Minibinder variants against a response regulator

The site on this target, an alphaproteobacterial response regulator with CheY-like receiver, AAA-type ATPase and DNA-binding domains, posed a problem of mixed chemistry. Its largely helical surface set hydrophobic side chains beside acidic ones, and covering the former risked taking water away from the latter. All structures and binding changes described here came from computational prediction, with nothing measured at the bench.

Target sequence: MSDGVVLIVEDETMILLDLESALEEAGFQVVGVRNAAEALAAFDPDPTRFKAVLTDIRLGPGQSGWEIARHLRRSNSTIPVVYMSGDSAVHWGAEGVPNSIMITKPFFLPQIITAVSQLLNARQAPETHI

Starting binder, 79 residues: MSEEERAEVRRYARSIAERFHARAVARGVSPEEQLEAGRRFARNNAGMHGYSPEAARLLERLVIEFLLELQREYRRRNQ

Predicted complex (target, then binder):
């Protein structure tokens, strides 16, 4: 059982449907959006509403998942972030927010559930030095 | 498998088909794509719940049957 809402940012409708369904079946509440503008519109009115964000990096026109995560961290500095990428982890080291996870496509849905859960557990742990 | 287990699988299938259909319609997913994604979703969920092969096959069939019913009802209401 979990509380709080996971924000899912994914521009491919079929992938978004899969992610929403998987996270709900794992016990999370979800808000699924398809681009950066929608993500910020959902987040900015209440930055504490969301307990984690799961975002594709490439979202078509507009801001990328990198930029979304950095924006969210300005108002919710420890929000758990999971990135989804079609590329290798090379860019994650330079672009990813601290204490985030990157999952490469194609992925298995349990990988997503595990990543979100790991970060939520780490957030509850004693402060971690980077 | 038991009748209780079958009834549980049926209730679960209806629940996930209804939620999936509502989201798919809201996002303009075609009926054909709905069936494709729903089948994939049903297989994934059966694995996550540790269903026997028999229960997994039943779940997938029922999800598709419920999606087809939902699609017919949707067309009727919006024709």
């Amino acid at each position: 059982m979990s509380d709080g809402v996971v924000l899912i940012v994914e521009d491919e409708t079929m992938i978004l449907l899969d992610l929403e369904s998987a996270l709900e079946e794992a016990g999370f509440q979800v808000v699924g959006v398809r681009n950066a503008a929608e993500a910020l519109a959902a987040f900015d009115p209440d930055p504490t509403r969301f307990k984690a964000v799961l975002t594709d990096i490439r979202l078509g026109p507009g801001q990328s998942g990198w930029e979304i995560a950095r924006h969210l961290r300005r108002s919710n500095s420890t929000i758990p972030v999971v990135y989804m990428s079609g590329d290798s982890a090379v860019h994650w080291g330079a672009e990813g927010v601290p204490n985030s996870i990157m999952i490469t496509k194609p992925f298995f849905l349990p990988q997503i559930i595990t990543a979100v859960s790991q970060l939520l557990n780490a957030r509850q742990a004693p402060e971690t030095h980077i | 498998m038991s009748e209780e287990e079958r009834a549980e699988v049926r209730r679960y299938a209806r629940s996930i088909a209804e939620r999936f259909h509502a989201r798919a319609v809201a996002r303009g997913v075609s009926p054909e794509e709905q069936l494709e994604a729903g089948r994939r979703f049903a297989r994934n969920n059966a694995g996550m719940h540790g269903y026997s092969p028999e229960a997994a096959r039943l779940l997938e069939r029922l999800v598709i049957e419920f999606l087809l019913e939902l699609q017919r009802e949707y067309r009727r209401r919006n024709q």

Each trial made one edit to the working design, the best binder up to that point. Residues belong to the binder unless marked as the target's.

In predicted binding, R27→L in the first helix was neither a gain nor a loss. Neither the starting design nor the variant could be placed reliably on the target, so there were no contacts to interpret. R27 stayed.

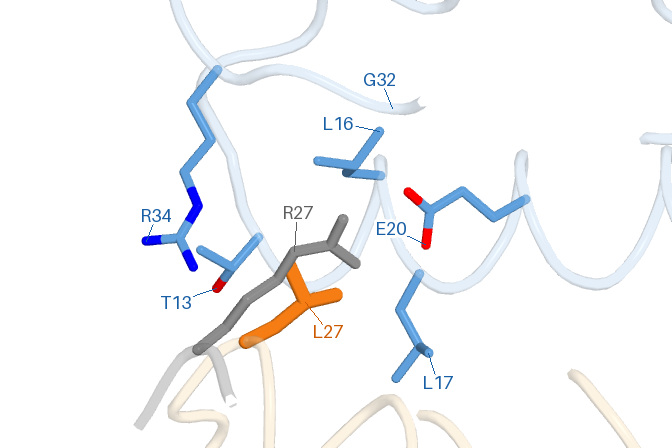
R27→L near target T13, L16 and E20, with the old side chain in gray, the new one in orange and target residues in blue. These views use one predicted model apiece and draw its polar contacts as dashes; the text goes by what most predictions agree on, which may be fewer bonds.

With V29→R, in a loop, modelled binding weakened. The binder's position remained uncertain, leaving the cost of the charged side chain unexplained, and valine was retained.

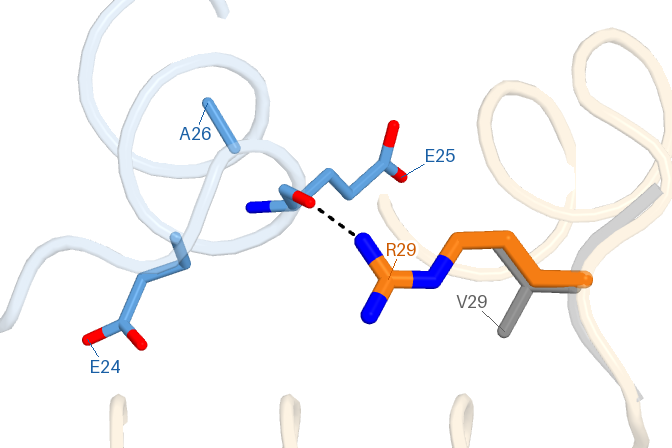
V29→R near target E24, E25 and A26, with the old binder laid onto the new pose.

Carrying A37→Q in the second helix, the binder was essentially unchanged in predicted binding. The longer, polar side chain did not settle it into a defined pose, and the edit was dropped.

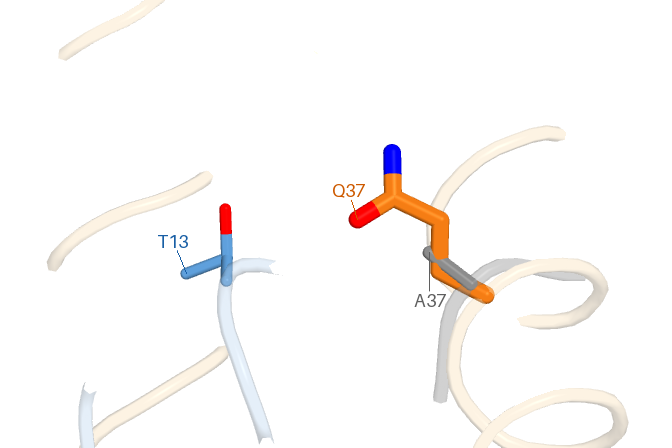
A37→Q near target T13, with the old binder superimposed on the new pose.

N45→K, also in the second helix, pushed computed binding neither up nor down. Although lysine added positive charge against an acidic target, the placement stayed unresolved. The working design kept N45.

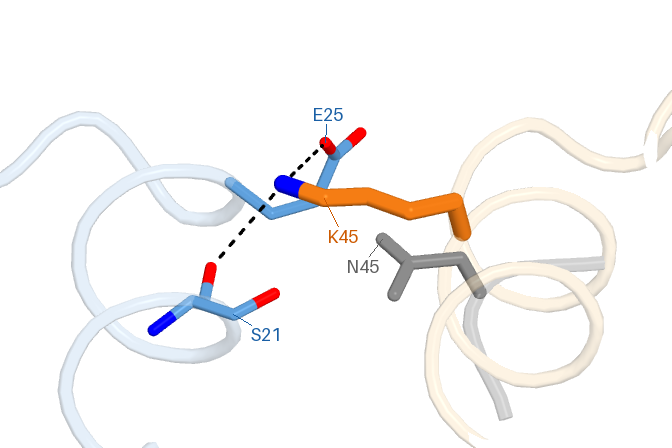
N45→K with target S21 and E25.

The predicted affinity of the R19→I variant came out behind that of the working design. Removing a positive charge from the first helix may have been unfavorable near so many carboxylates, but neither version had a reliable pose to support that reading. R19 stayed.

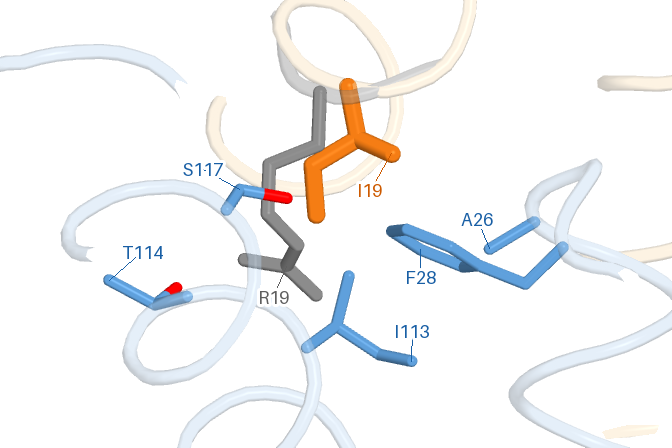
R19→I near target A26, F28 and I113, with the old binder laid onto the new pose.

For I16→L, expected affinity was improved. The binder now took a defined position, with its L16, in the first helix, resting against target E25. Leucine branches farther from the backbone than isoleucine and generally suits helices better, which may have helped this segment seat itself. The edit entered the working design.

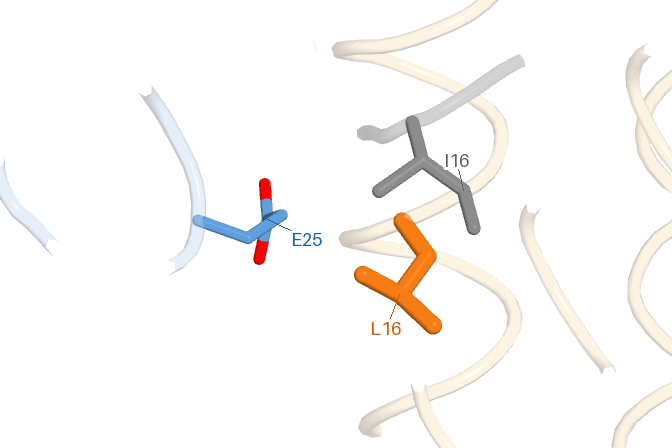
I16→L with target E25.

In terms of predicted binding, F41→I was a large improvement. Phenylalanine in the second helix had lain against target S21 and E25, whereas isoleucine packed against target L17, D18 and S21. The first helix changed partners too: Y12 gained a hydrogen bond to target E25, R19 a salt bridge to target E24, and R27 a contact with target T13. Meanwhile, binder L16 left target E25 and A24 left target L17. The smaller side chain probably let both helices settle differently on the site. I41 was carried forward.

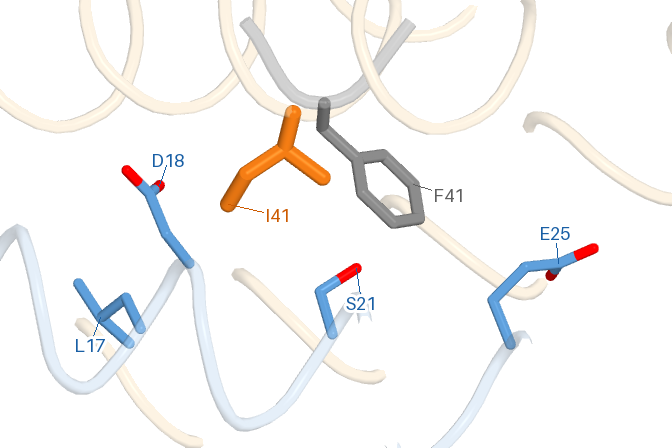
F41→I with target L17, D18, S21 and E25.

With R23→N, modelled binding weakened sharply. From the first helix, arginine had packed against target E20 and formed salt bridges with target E20 and E24. Asparagine only grazed these residues and target L17, and M48 shifted from target E25 to target P110. The short, neutral amide apparently lacked the reach and charge to engage the glutamates, and R23 was kept.

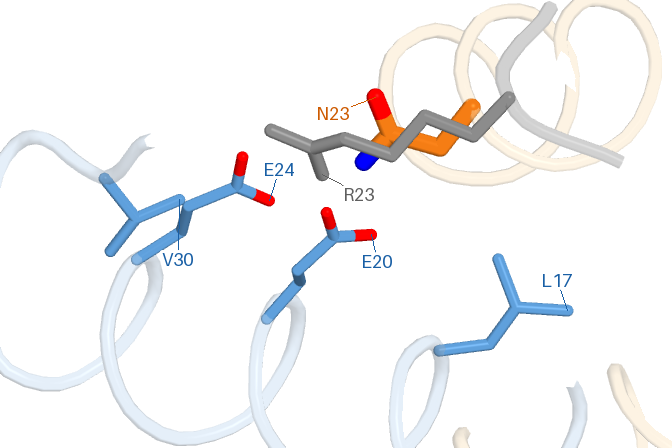
R23→N with target L17, E20, E24 and V30.

Carrying R23→Y, the binder was severely impaired in predicted binding and could no longer be placed with confidence. Tyrosine offered bulk and a hydroxyl but no positive charge, suggesting that size could not substitute for arginine's salt bridges. The edit was discarded.

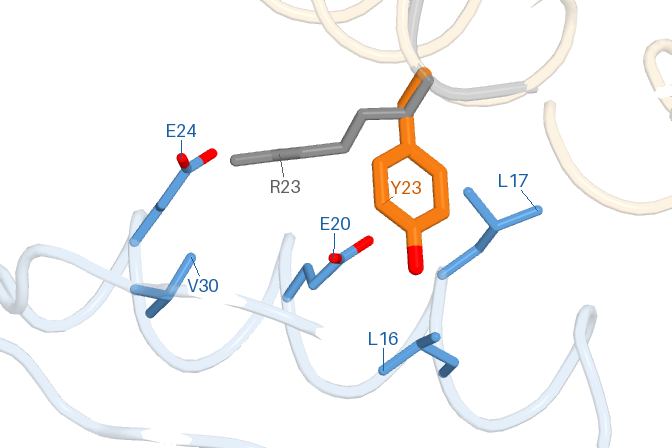
R23→Y near target L17, E20 and E24, with the variant laid onto the earlier design's pose.

Y12→S left computed binding about where it was. Tyrosine had rested on target E25 and hydrogen-bonded to it, while serine made no consistent contact with the target. N45 gained a hydrogen bond to the same glutamate, which may have compensated. The working design retained Y12.

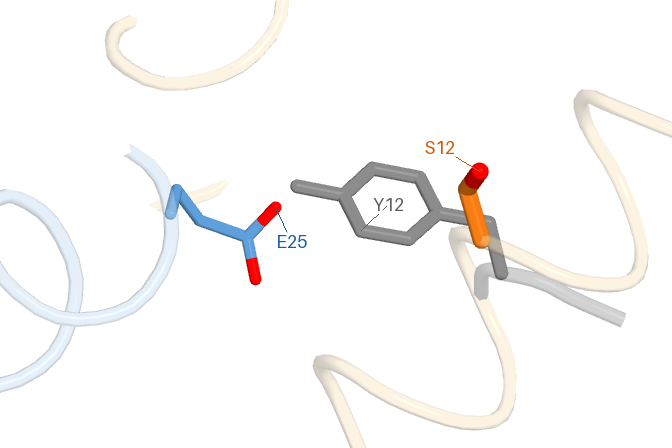
Y12→S with target E25.

Set against the working design, the R23→K variant came out behind in predicted affinity. Lysine still packed against target E20 and paired with target E24, but the salt bridge to target E20 was gone. Keeping the charge plausibly made this loss milder than those with asparagine and tyrosine, although an amine seemed unable to span the glutamates as arginine's broad guanidinium group had. R23 stayed.

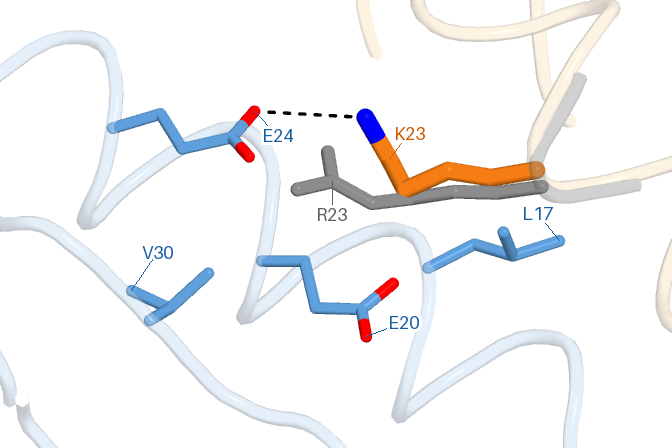
R23→K with target L17, E20, E24 and V30.

For F20→L, in the first helix, expected affinity was improved. Both side chains contacted target L17, but with leucine in place, R23 also packed against that residue. Replacing the ring probably allowed a closer fit around the target's leucine while preserving hydrophobic contact. L20 joined the working design.

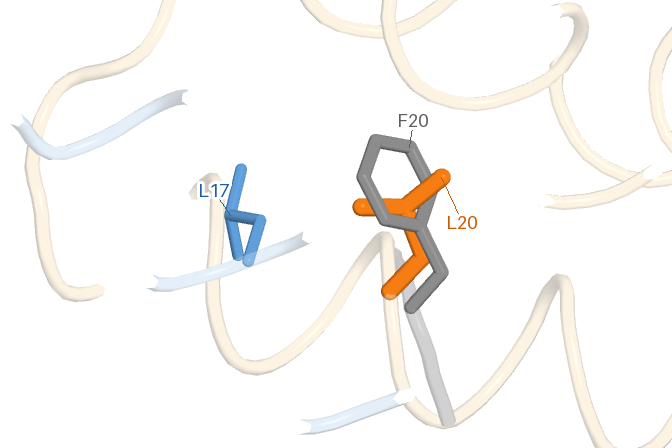
F20→L with target L17.

In modelled binding, E33→D was neither a gain nor a loss. This second-helix residue lay against target M14 before and after, so the contact evidently tolerated a shorter acidic side chain. E33 was retained.

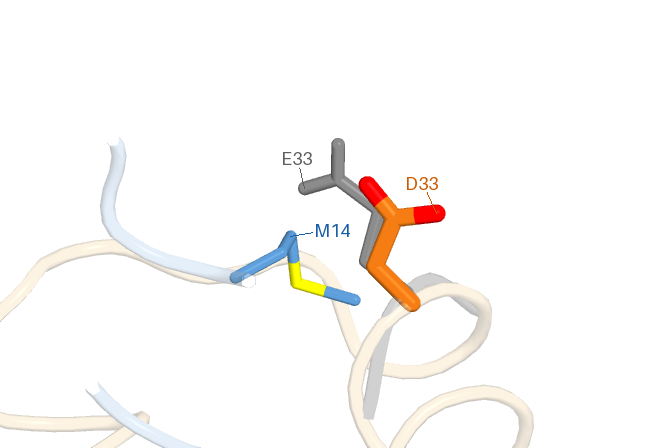
E33→D with target M14.

With L20→W, predicted binding weakened greatly. Tryptophan still touched target L17, but R27 lost its packing against target T13 and L16, and R19 moved its salt bridge from target E24 to target E25. Binder Y12 and L16 also came to rest on target E25. The bulky indole seems to have displaced the first helix, in keeping with leucine's advantage over phenylalanine. L20 stayed.

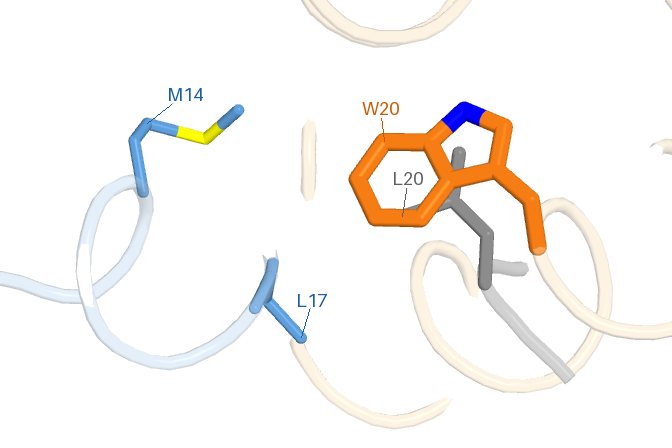
L20→W with target M14 and L17.

Carrying E33→R, the binder was about unchanged in computed binding. Arginine packed against target M14 as glutamate and aspartate had, suggesting that charge mattered little to this contact. The edit was not taken up.

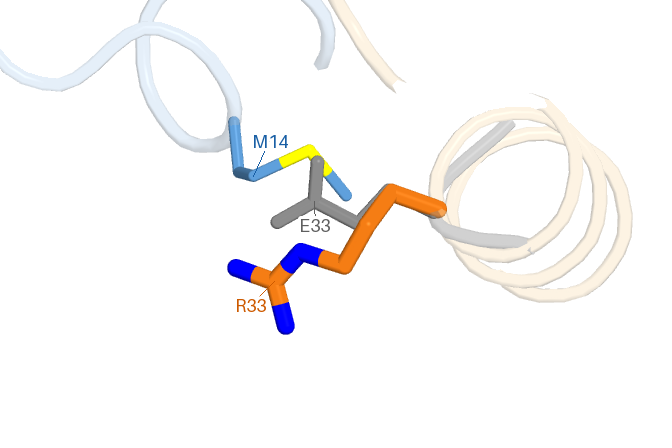
E33→R with target M14.

R23→H pushed predicted binding steeply downward. Arginine had packed against target L17 and E20 while bridging target E20 and E24, but the histidine variant had no dependable pose. Being shorter and mostly uncharged at neutral pH, histidine presumably could not maintain those pairings. R23 remained.

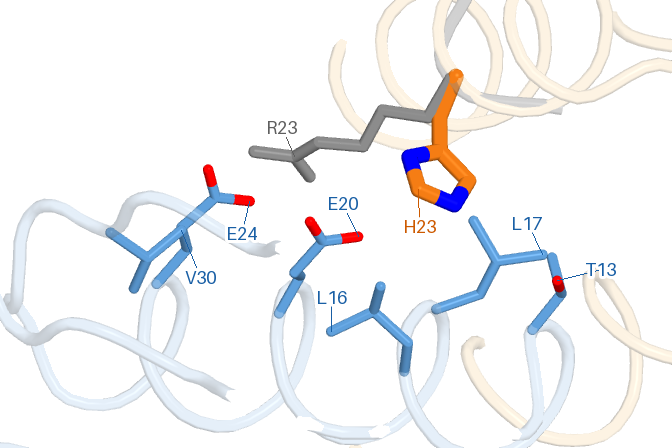
R23→H near target L17, E20 and E24, with the variant superimposed on the earlier design's pose.

The best design overall combined I16→L, F41→I and F20→L. It had a confidently modelled interface and ranked far above the start in predicted binding.

Final sequence: MSEEERAEVRRYARSLAERLHARAVARGVSPEEQLEAGRRIARNNAGMHGYSPEAARLLERLVIEFLLELQREYRRRNQ

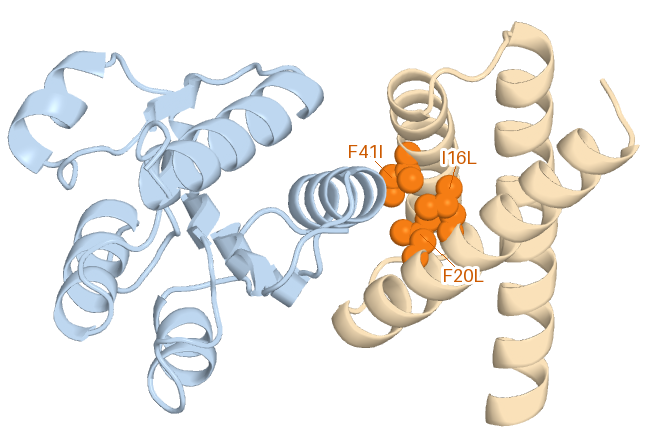
The whole final complex, with the target in pale blue, the binder in pale orange and the side chains that differ from the start as orange spheres.

The predictions favored moderately sized aliphatic side chains around target L17, with leucine at binder position 20 and isoleucine at 41. Leucine was also preferred at 16, although its direct contact did not persist. Beside this hydrophobic center, they favored arginine at 23, reaching target E20 and E24, over every replacement tried.

Other contacts surrounded these in the final model, though their individual worth was not established. R19, R27 and R40 formed salt bridges with target E24, E20 and D18, respectively, and R27 also hydrogen-bonded to the backbone of target G32 despite the nearby like charge of target R34. N45 and H49 hydrogen-bonded to the target's S21 backbone and E25, respectively, while N44 rested on target L109 and M48 on target A22 and E25. Positions 12 and 33 tolerated the substitutions tried. On these predictions, the things to avoid were aromatic rings at 20 and 41, shorter or neutral side chains at 23 and, on weaker structural evidence, isoleucine at 19 and arginine at 29.